# Antibody designs against a Burkholderiaceae DUF1330 protein

Target, a DUF1330 domain-containing protein from Burkholderiaceae: MKNLVYERAVSADVEKVGIRLYQVPRGFIAERYLIQGDELMLVQILPVSSKSEFEKFALSDPHHSVMRAIYIEVRNIVWADGVDEVI

Starting Fv (each chain numbered sequentially; H: heavy, L: light, target residues unprefixed): VH: EVQLVQSGAEVKKPGSSVKVSCKASGGTFSIYRYSWVRQAPGQGLEWMGGIDPEHGTTNYAQKFQGRVTITADESTSTAYMELSSLRSEDTAVYYCARRRSEFFYGPGSFGSWGQGTLVTVSS VL: NFMLTQPHSVSESPGKTVTISCTRSSGKIINENVYWYQQRPGSAPTTVIYRGDKRPSGVPDRFSGSIDSSSNSASLTISGLKTEDEADYYCQSMIYRKNIRVFGGGTKLTVL

This is the structural model for those sequences.
Amino acid sequence: MKNLVYERAVSADVEKVGIRLYQVPRGFIAERYLIQGDELMLVQILPVSSKSEFEKFALSDPHHSVMRAIYIEVRNIVWADGVDEVI
Amino acid sequence: EVQLVQSGAEVKKPGSSVKVSCKASGGTFSIYRYSWVRQAPGQGLEWMGGIDPEHGTTNYAQKFQGRVTITADESTSTAYMELSSLRSEDTAVYYCARRRSEFFYGPGSFGSWGQGTLVTVSS
Amino acid sequence: NFMLTQPHSVSESPGKTVTISCTRSSGKIINENVYWYQQRPGSAPTTVIYRGDKRPSGVPDRFSGSIDSSSNSASLTISGLKTEDEADYYCQSMIYRKNIRVFGGGTKLTVL
């Protein structure tokens, strides 16, 4: 079962981009979207099982500068002990 | 702008169940998350649980786990809350409230509230 | 699971400033997990602050929110107090991982 625990979106010029975080039995899955009005376009699925892999992804994202706060929030939810309440 | 219209007041006996409806107008039903919040006379707000219709998932406050069932019907744009094994302590106004998915604008707070449904539990 | 503690009541004169506190018993309080609601008698609540310090459209800028990390508390501040601000005020916080929301006990604001 896939439980949505976090979602955020930001606007980058003419694009609105977002991330969702799902809790699954074996950890978390992040999904990255392009958003137009009420329509979602899933553009990437990210298994967030490794902090180092997630950080490499975040730094290489073409929207890195606008998504930075979102990546920090996701990192804090997934890898900071007792910190789900931080965000 | 957006209206949440709840079913009417109910008087119930201890041990019975109540099912309150919350019909939403305006906006796409699935871009919202719905919650049920109750308020006993003279007391504060108490979050009971919520539903994400887009994903079909529910979450309940531990106090109500096992007694409350929250459902949604997208075809009628209606959320429901059913509370079983009623006691006199369950006498309260029951509110539905909704928040917008953060993908589709909005503050992530309960932006719209229904008018409330008084449920009275008495012998 | 956690509790949010608010003072039972506060009062202040028109034109003055009042601050209502909200202390979280476990887990860290941050802007992103704090919301404030106003409830006038006989009415459903309405949002006055979301995500710690942001105001919805239509809420006057004399309403503001803040966080004190050292005491693990949030505050709602109302400056230029008006008689129409007399209401009950509730803070709310959440646990993202569990999709759990919790309200504070509420604070009755009296404007004298």

All structures, gains, losses and neutral effects below were computed, not measured.

## The light-chain loops and CDR-H1

The first design combined H:Tyr105Glu in CDR-H3 with L:Ile30Val in CDR-L1 and was predicted to strengthen binding over the start. H:Tyr105 had only grazed the target's Lys16, and the glutamate found no lasting partner. L:Val30 rested against Ile77 on a target helix, a hydrophobic contact that the isoleucine had lacked. Elsewhere, L:Arg24 gained a salt bridge to Asp81 and L:Arg51 settled against Arg8. Neither edit could be credited separately, and both were carried forward as the working design.

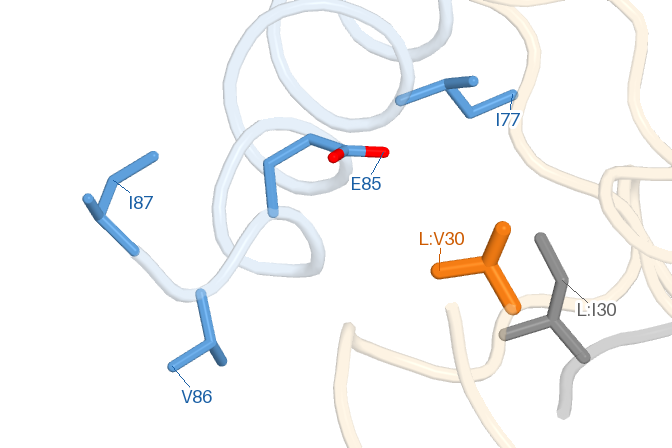
L:Ile30Val near target Ile77, Glu85, Val86 and Ile87, with the old side chain in gray, the new one in orange and target residues in blue. These views use one predicted model apiece and draw its polar contacts as dashes; only those that persist from model to model count as bonds in the text.

L:Tyr96Met, in CDR-L3, was predicted to weaken binding. The tyrosine had lain against the target's Tyr6 and Ile77, whereas methionine reached only Ile77. The salt bridge from L:Arg24 to Asp81 also disappeared, although L:Arg97 picked up contacts with Asn3 and Val5. A flexible chain may have been a poor substitute for tyrosine's particular shape and hydroxyl group. The edit was dropped.

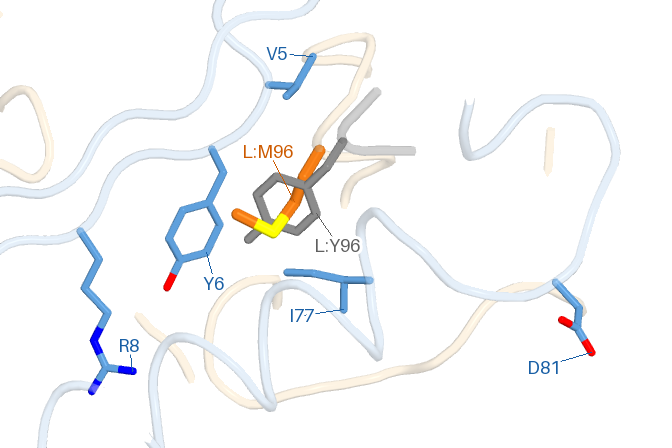
L:Tyr96Met beside target Val5, Tyr6, Arg8, Ile77 and Asp81.

In CDR-H1, H:Ile31Arg gave a predicted gain. The isoleucine had made no consistent contact, while the arginine formed a hydrogen bond to the backbone of Asp38 in a target loop. A long side chain ending in positively charged hydrogen-bond donors plausibly suited this acidic spot better than a shorter hydrocarbon. H:Arg31 joined the working design.

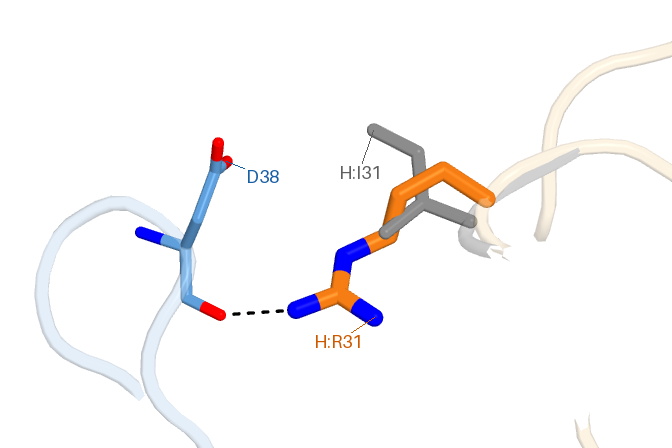
H:Ile31Arg with target Asp38.

L:Tyr96Trp was expected to hurt binding. Tryptophan retained the tyrosine's packing against both Tyr6 and Ile77 of the target, and neighbouring L:Arg97 added a backbone hydrogen bond to Asn3, so the contacts did not explain the loss. The result did suggest that an aromatic ring touching Tyr6 was not enough at this position. The working design kept its tyrosine.

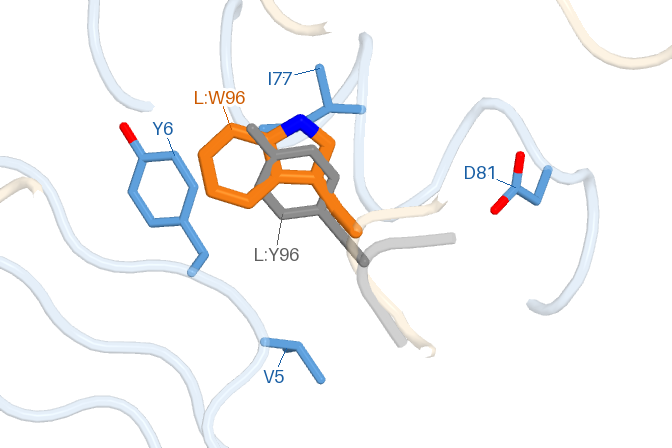
L:Tyr96Trp among target Val5, Tyr6, Ile77 and Asp81.

One position earlier in CDR-L3, L:Ile95Val was predicted to be harmless, with no clear benefit. The isoleucine had just brushed the target's Asp81, and valine, one carbon smaller, had no regular partner. L:Glu32 lost its contact with Ile77, while H:Arg100 gained a salt bridge to Asp38. This side chain seemed peripheral enough to tolerate a small trim, but the edit was not adopted.

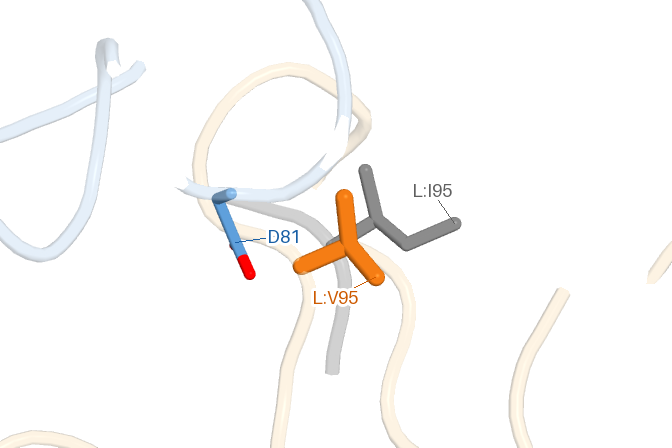
L:Ile95Val next to target Asp81.

## CDR-H2, CDR-L3 and CDR-L2

H:Asn59Gly, in CDR-H2, brought a predicted loss. Removing the side chain ended a faint contact with the target's Asn3. L:Asn99 also lost its hydrogen bond to the backbone of Leu4, while L:Arg97 gained contacts with Asn3 and Val5. H:Asn59 may have helped position the loops along this target strand, a job for which flexible glycine is poorly equipped. The asparagine stayed.

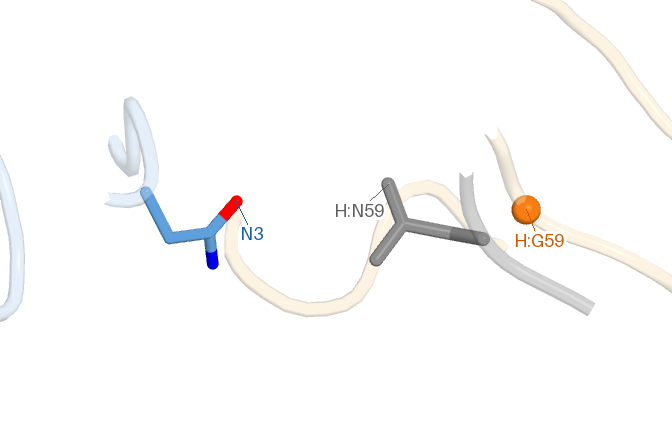
H:Asn59Gly beside target Asn3.

In the same loop, H:His55Trp was predicted to weaken binding greatly. Histidine had nestled against the target's strand residues Leu4 and Tyr22 and had hydrogen-bonded to Tyr22. Tryptophan still touched Tyr22 but lost both the hydrogen bond and the Leu4 contact. The site appeared to favor a compact ring with a well-placed polar nitrogen over a broader aromatic surface, and the edit was discarded.

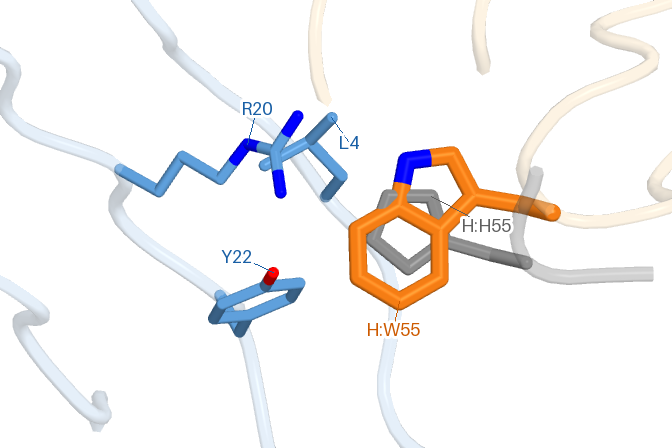
H:His55Trp with target Leu4, Arg20 and Tyr22.

Back in CDR-L3, L:Tyr96Lys was predicted to be harmful. Like methionine, lysine kept the contact with the target's Ile77 and gave up Tyr6. New contacts from H:Arg31 to Leu40 and from H:Arg100 to Asp38 did not make up the difference. With a nonpolar chain, a larger ring and a charged chain all falling short, tyrosine's specific size and polarity seemed to matter. It remained in place.

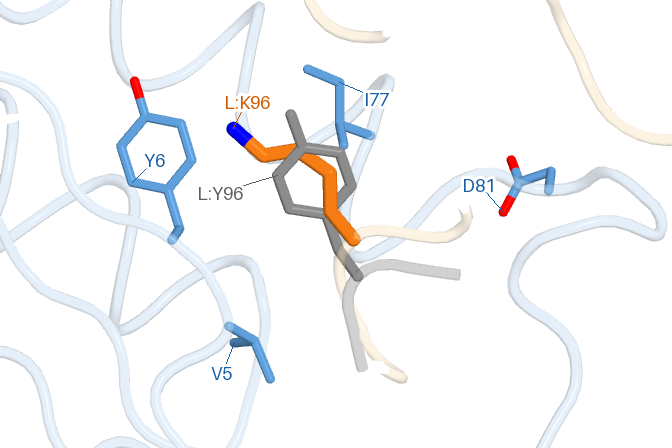
L:Tyr96Lys near target Val5, Tyr6, Ile77 and Asp81.

The charge reversal L:Lys54Glu, in CDR-L2, was expected to hurt. Neither lysine nor glutamate stayed in contact with the target, so the contacts offered no explanation. Longer-range electrostatics or an effect on the antibody's own loop were possible causes, though neither was shown. The working design was unchanged.

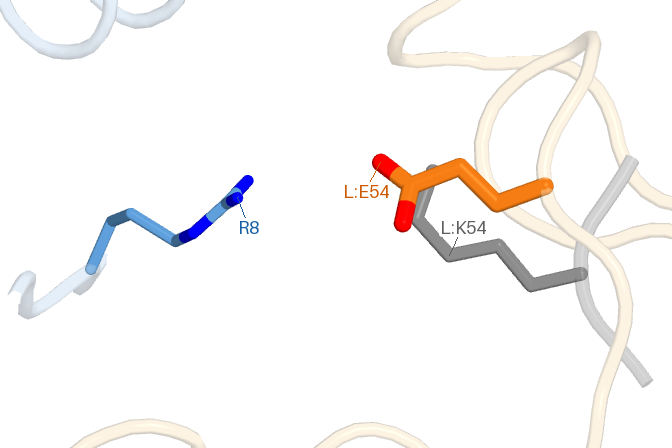
L:Lys54Glu with target Arg8.

## CDR-H3 and CDR-L3

H:Phe103Leu, in CDR-H3, was predicted to strengthen binding. The phenylalanine had spread across the target's strands, touching Glu7, Arg8, Gly18, Ile19, Arg20, Tyr33, Ile35 and Leu40. Leucine preserved most of this packing but gave up Ile19, Tyr33 and a backbone hydrogen bond to Lys16. The contacts alone therefore did not account for the gain. Perhaps the smaller, branched hydrophobe sat more comfortably among Ile35, Leu40 and the nonpolar stems of the charged residues. H:Leu103 entered the working design.

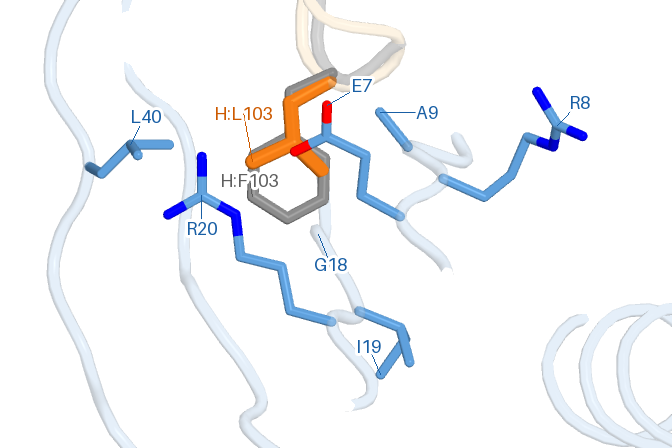
H:Phe103Leu among target Glu7, Arg8, Ala9, Gly18, Ile19, Arg20 and Leu40.

Pairing H:Phe104Leu with L:Arg97Lys produced a predicted loss. H:Leu104 still met the target's Asp38 and Leu40 but no longer reached Ile35. L:Lys97 stayed against Asp84 and found Asn3 and Val5, yet lacked the arginine's salt bridge to Asp84 and its contact with Val78. H:Arg31 also lost a salt bridge it had been making to Asp38, while gaining contact with Leu40. Reduced hydrophobic coverage, poorer charge pairing or both could have been responsible. Neither edit was kept.

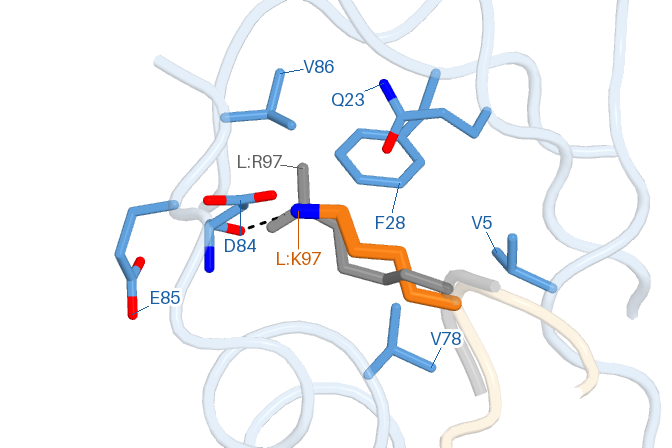
L:Arg97Lys with nearby target residues including Val5, Phe28, Val78 and Asp84.

## Polar contacts along the target's strands

A design carrying H:His55Met and L:Asn99Tyr was predicted to be very harmful. Methionine lay against the target's Arg20 and Tyr22 without replacing histidine's hydrogen bond to Tyr22. In CDR-L3, L:Tyr99 lost the asparagine's hydrogen bond to the Leu4 backbone and found no stable alternative. L:Lys28 gained contacts with Ala80 and Asp81. The missing bond to Tyr22 echoed H:His55Trp, although here the damage could not be assigned to one edit. Both were set aside.

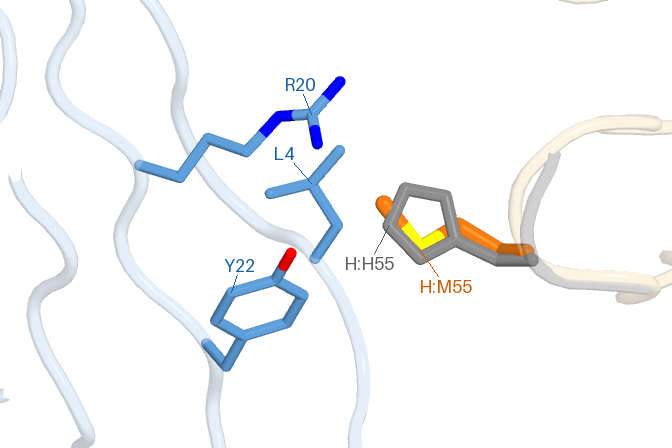
H:His55Met beside target Leu4, Arg20 and Tyr22.

H:Glu54Arg in CDR-H2, together with L:Arg51Asn in CDR-L2, gave a large predicted loss. In the working design, H:Glu54 formed a salt bridge with the target's Arg20, and L:Arg51 leaned on Arg8 despite their shared positive charge. The variant could not be placed reliably on the target, so its contacts were unknown. Repulsion between H:Arg54 and Arg20 was a plausible cause, but the light-chain edit could also have contributed. Neither went forward.

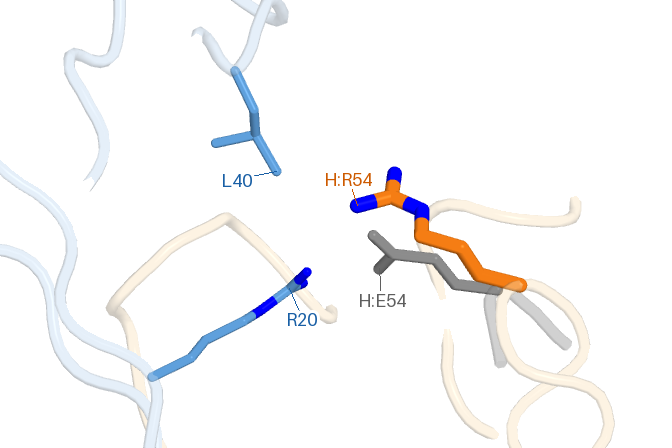
H:Glu54Arg near target Arg20 and Leu40, with the variant overlaid on the earlier design's pose.

H:Glu105Gln with L:Lys98Trp was expected to leave binding about the same. H:Glu105 had only skimmed the target's Arg8, and glutamine made similarly light contact with Lys16 and Gly37. L:Lys98 had no regular partner, and even bulky tryptophan merely grazed Gln23. Nearby, H:Leu103 gained contact with Ala9 and L:Arg97 lost Val78. Both edited positions seemed to lie at the margin of the interface, and the working design stayed as it was.

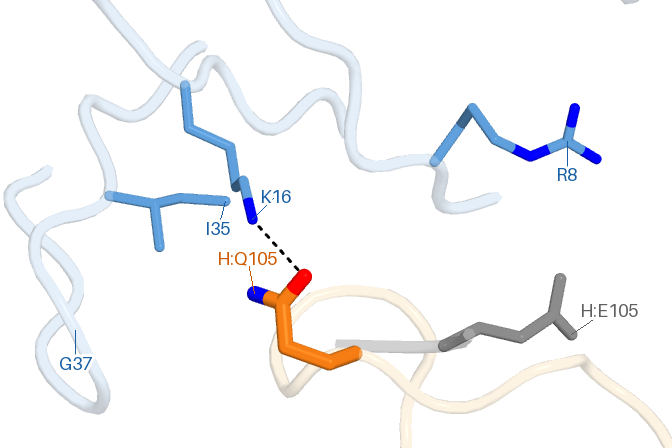
H:Glu105Gln among target Arg8, Lys16, Ile35 and Gly37.

Combining L:Gly27Glu in CDR-L1 with L:Asn99Tyr was predicted to weaken binding. The glycine's glancing contact with the target's Val83 vanished, as did the asparagine's hydrogen bond to the Leu4 backbone, and neither replacement engaged the target consistently. On the heavy chain, H:Arg31 lost its salt bridge to Asp38, H:Glu102 lost its bridge to Arg8, and H:Leu103 came away from Ile35. Both designs containing L:Tyr99 thus fared poorly, though neither isolated that edit. The pair was dropped.

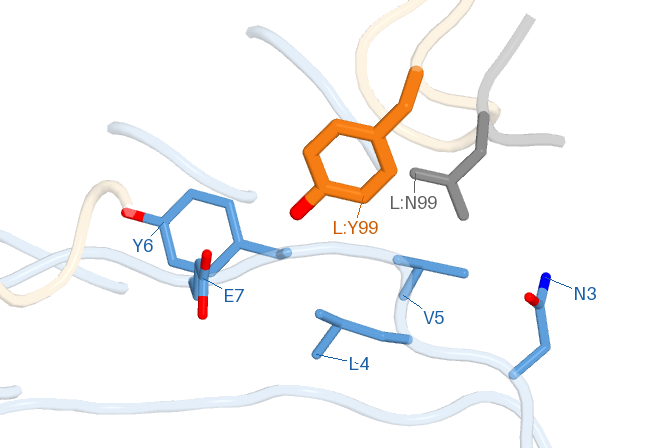
L:Asn99Tyr alongside target Asn3, Leu4, Val5, Tyr6 and Glu7.

The single edit H:Glu54Gln was predicted to be harmful. Glutamine is nearly the same size as glutamate and still reached the target's Arg20, but through a hydrogen bond in place of the salt bridge. This pointed to the negative charge itself as valuable, in keeping with the larger loss in the design that put arginine here. The glutamate was retained.

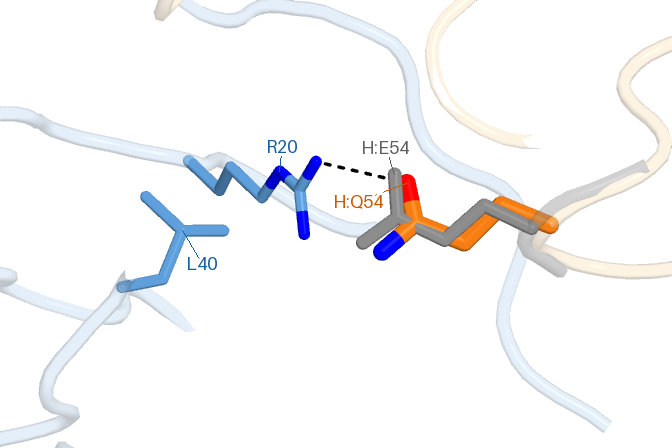
H:Glu54Gln with target Arg20 and Leu40.

H:Arg33Pro, in CDR-H1, was expected to hurt binding severely. The arginine had formed a salt bridge with the target's Glu7, despite lying near the like-charged Arg20. Proline made no lasting contact, and the antibody shifted on the target. H:Arg99 took over the pairing with Glu7 and CDR-H2 met Met1 and Lys2, but H:Arg31 lost its hold on Asp38 and H:Glu54 parted from Arg20. The missing charge, proline's constraint on the backbone or both may have caused the shift. The edit was rejected.

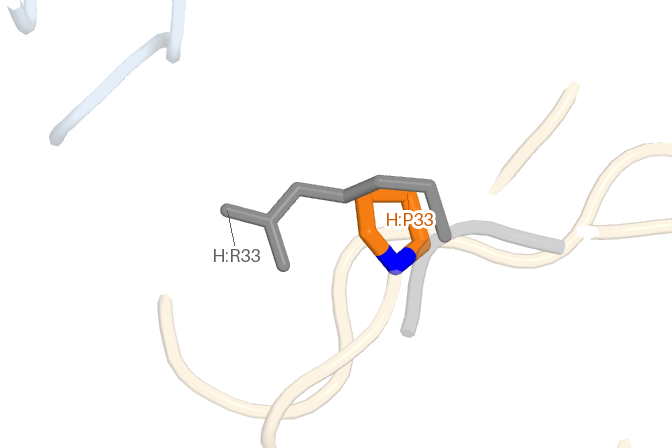
H:Arg33Pro with the old binder overlaid on the new pose and no target residue near enough to draw.

## The whole interface

The best design overall carried H:Ile31Arg, H:Phe103Leu, H:Tyr105Glu and L:Ile30Val. It showed a large predicted gain over the start, and its interface was modelled with moderate confidence.

Best design: VH: EVQLVQSGAEVKKPGSSVKVSCKASGGTFSRYRYSWVRQAPGQGLEWMGGIDPEHGTTNYAQKFQGRVTITADESTSTAYMELSSLRSEDTAVYYCARRRSELFEGPGSFGSWGQGTLVTVSS VL: NFMLTQPHSVSESPGKTVTISCTRSSGKIVNENVYWYQQRPGSAPTTVIYRGDKRPSGVPDRFSGSIDSSSNSASLTISGLKTEDEADYYCQSMIYRKNIRVFGGGTKLTVL

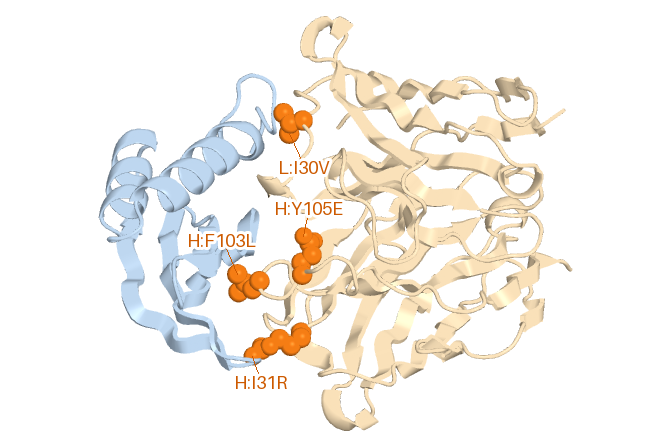
The whole final complex, with the target in pale blue, the antibody in pale orange and side chains that differ from the start as orange spheres.

The predictions favored a hydrophobic CDR-H3 tip over the target's Ile35 and Leu40, with leucine at H:103 and phenylalanine retained at H:104. Around it they favored complementary charges: arginine at H:33 for Glu7, glutamate at H:54 for Arg20, and arginine at H:31 for Asp38. H:Thr28 and H:Arg100 also engaged Asp38, H:Ser101 engaged Glu7, and H:Glu102 paired with Arg8, although these positions were never varied. At H:55, the preference was for a compact histidine able to hydrogen-bond to Tyr22.

On the light chain, the predictions favored tyrosine at L:96 against the target's Ile77. Less certainly, since they were edited only in combination, arginine suited L:97 opposite Asp84 and asparagine suited L:99 beside the Leu4 backbone. L:95, L:98 and H:105 tolerated some change. The predictions argued against neutralizing or reversing paired charges, trading hydrogen-bonding side chains for larger or less polar ones, and placing proline at H:33, glycine at H:59 or glutamate at L:54.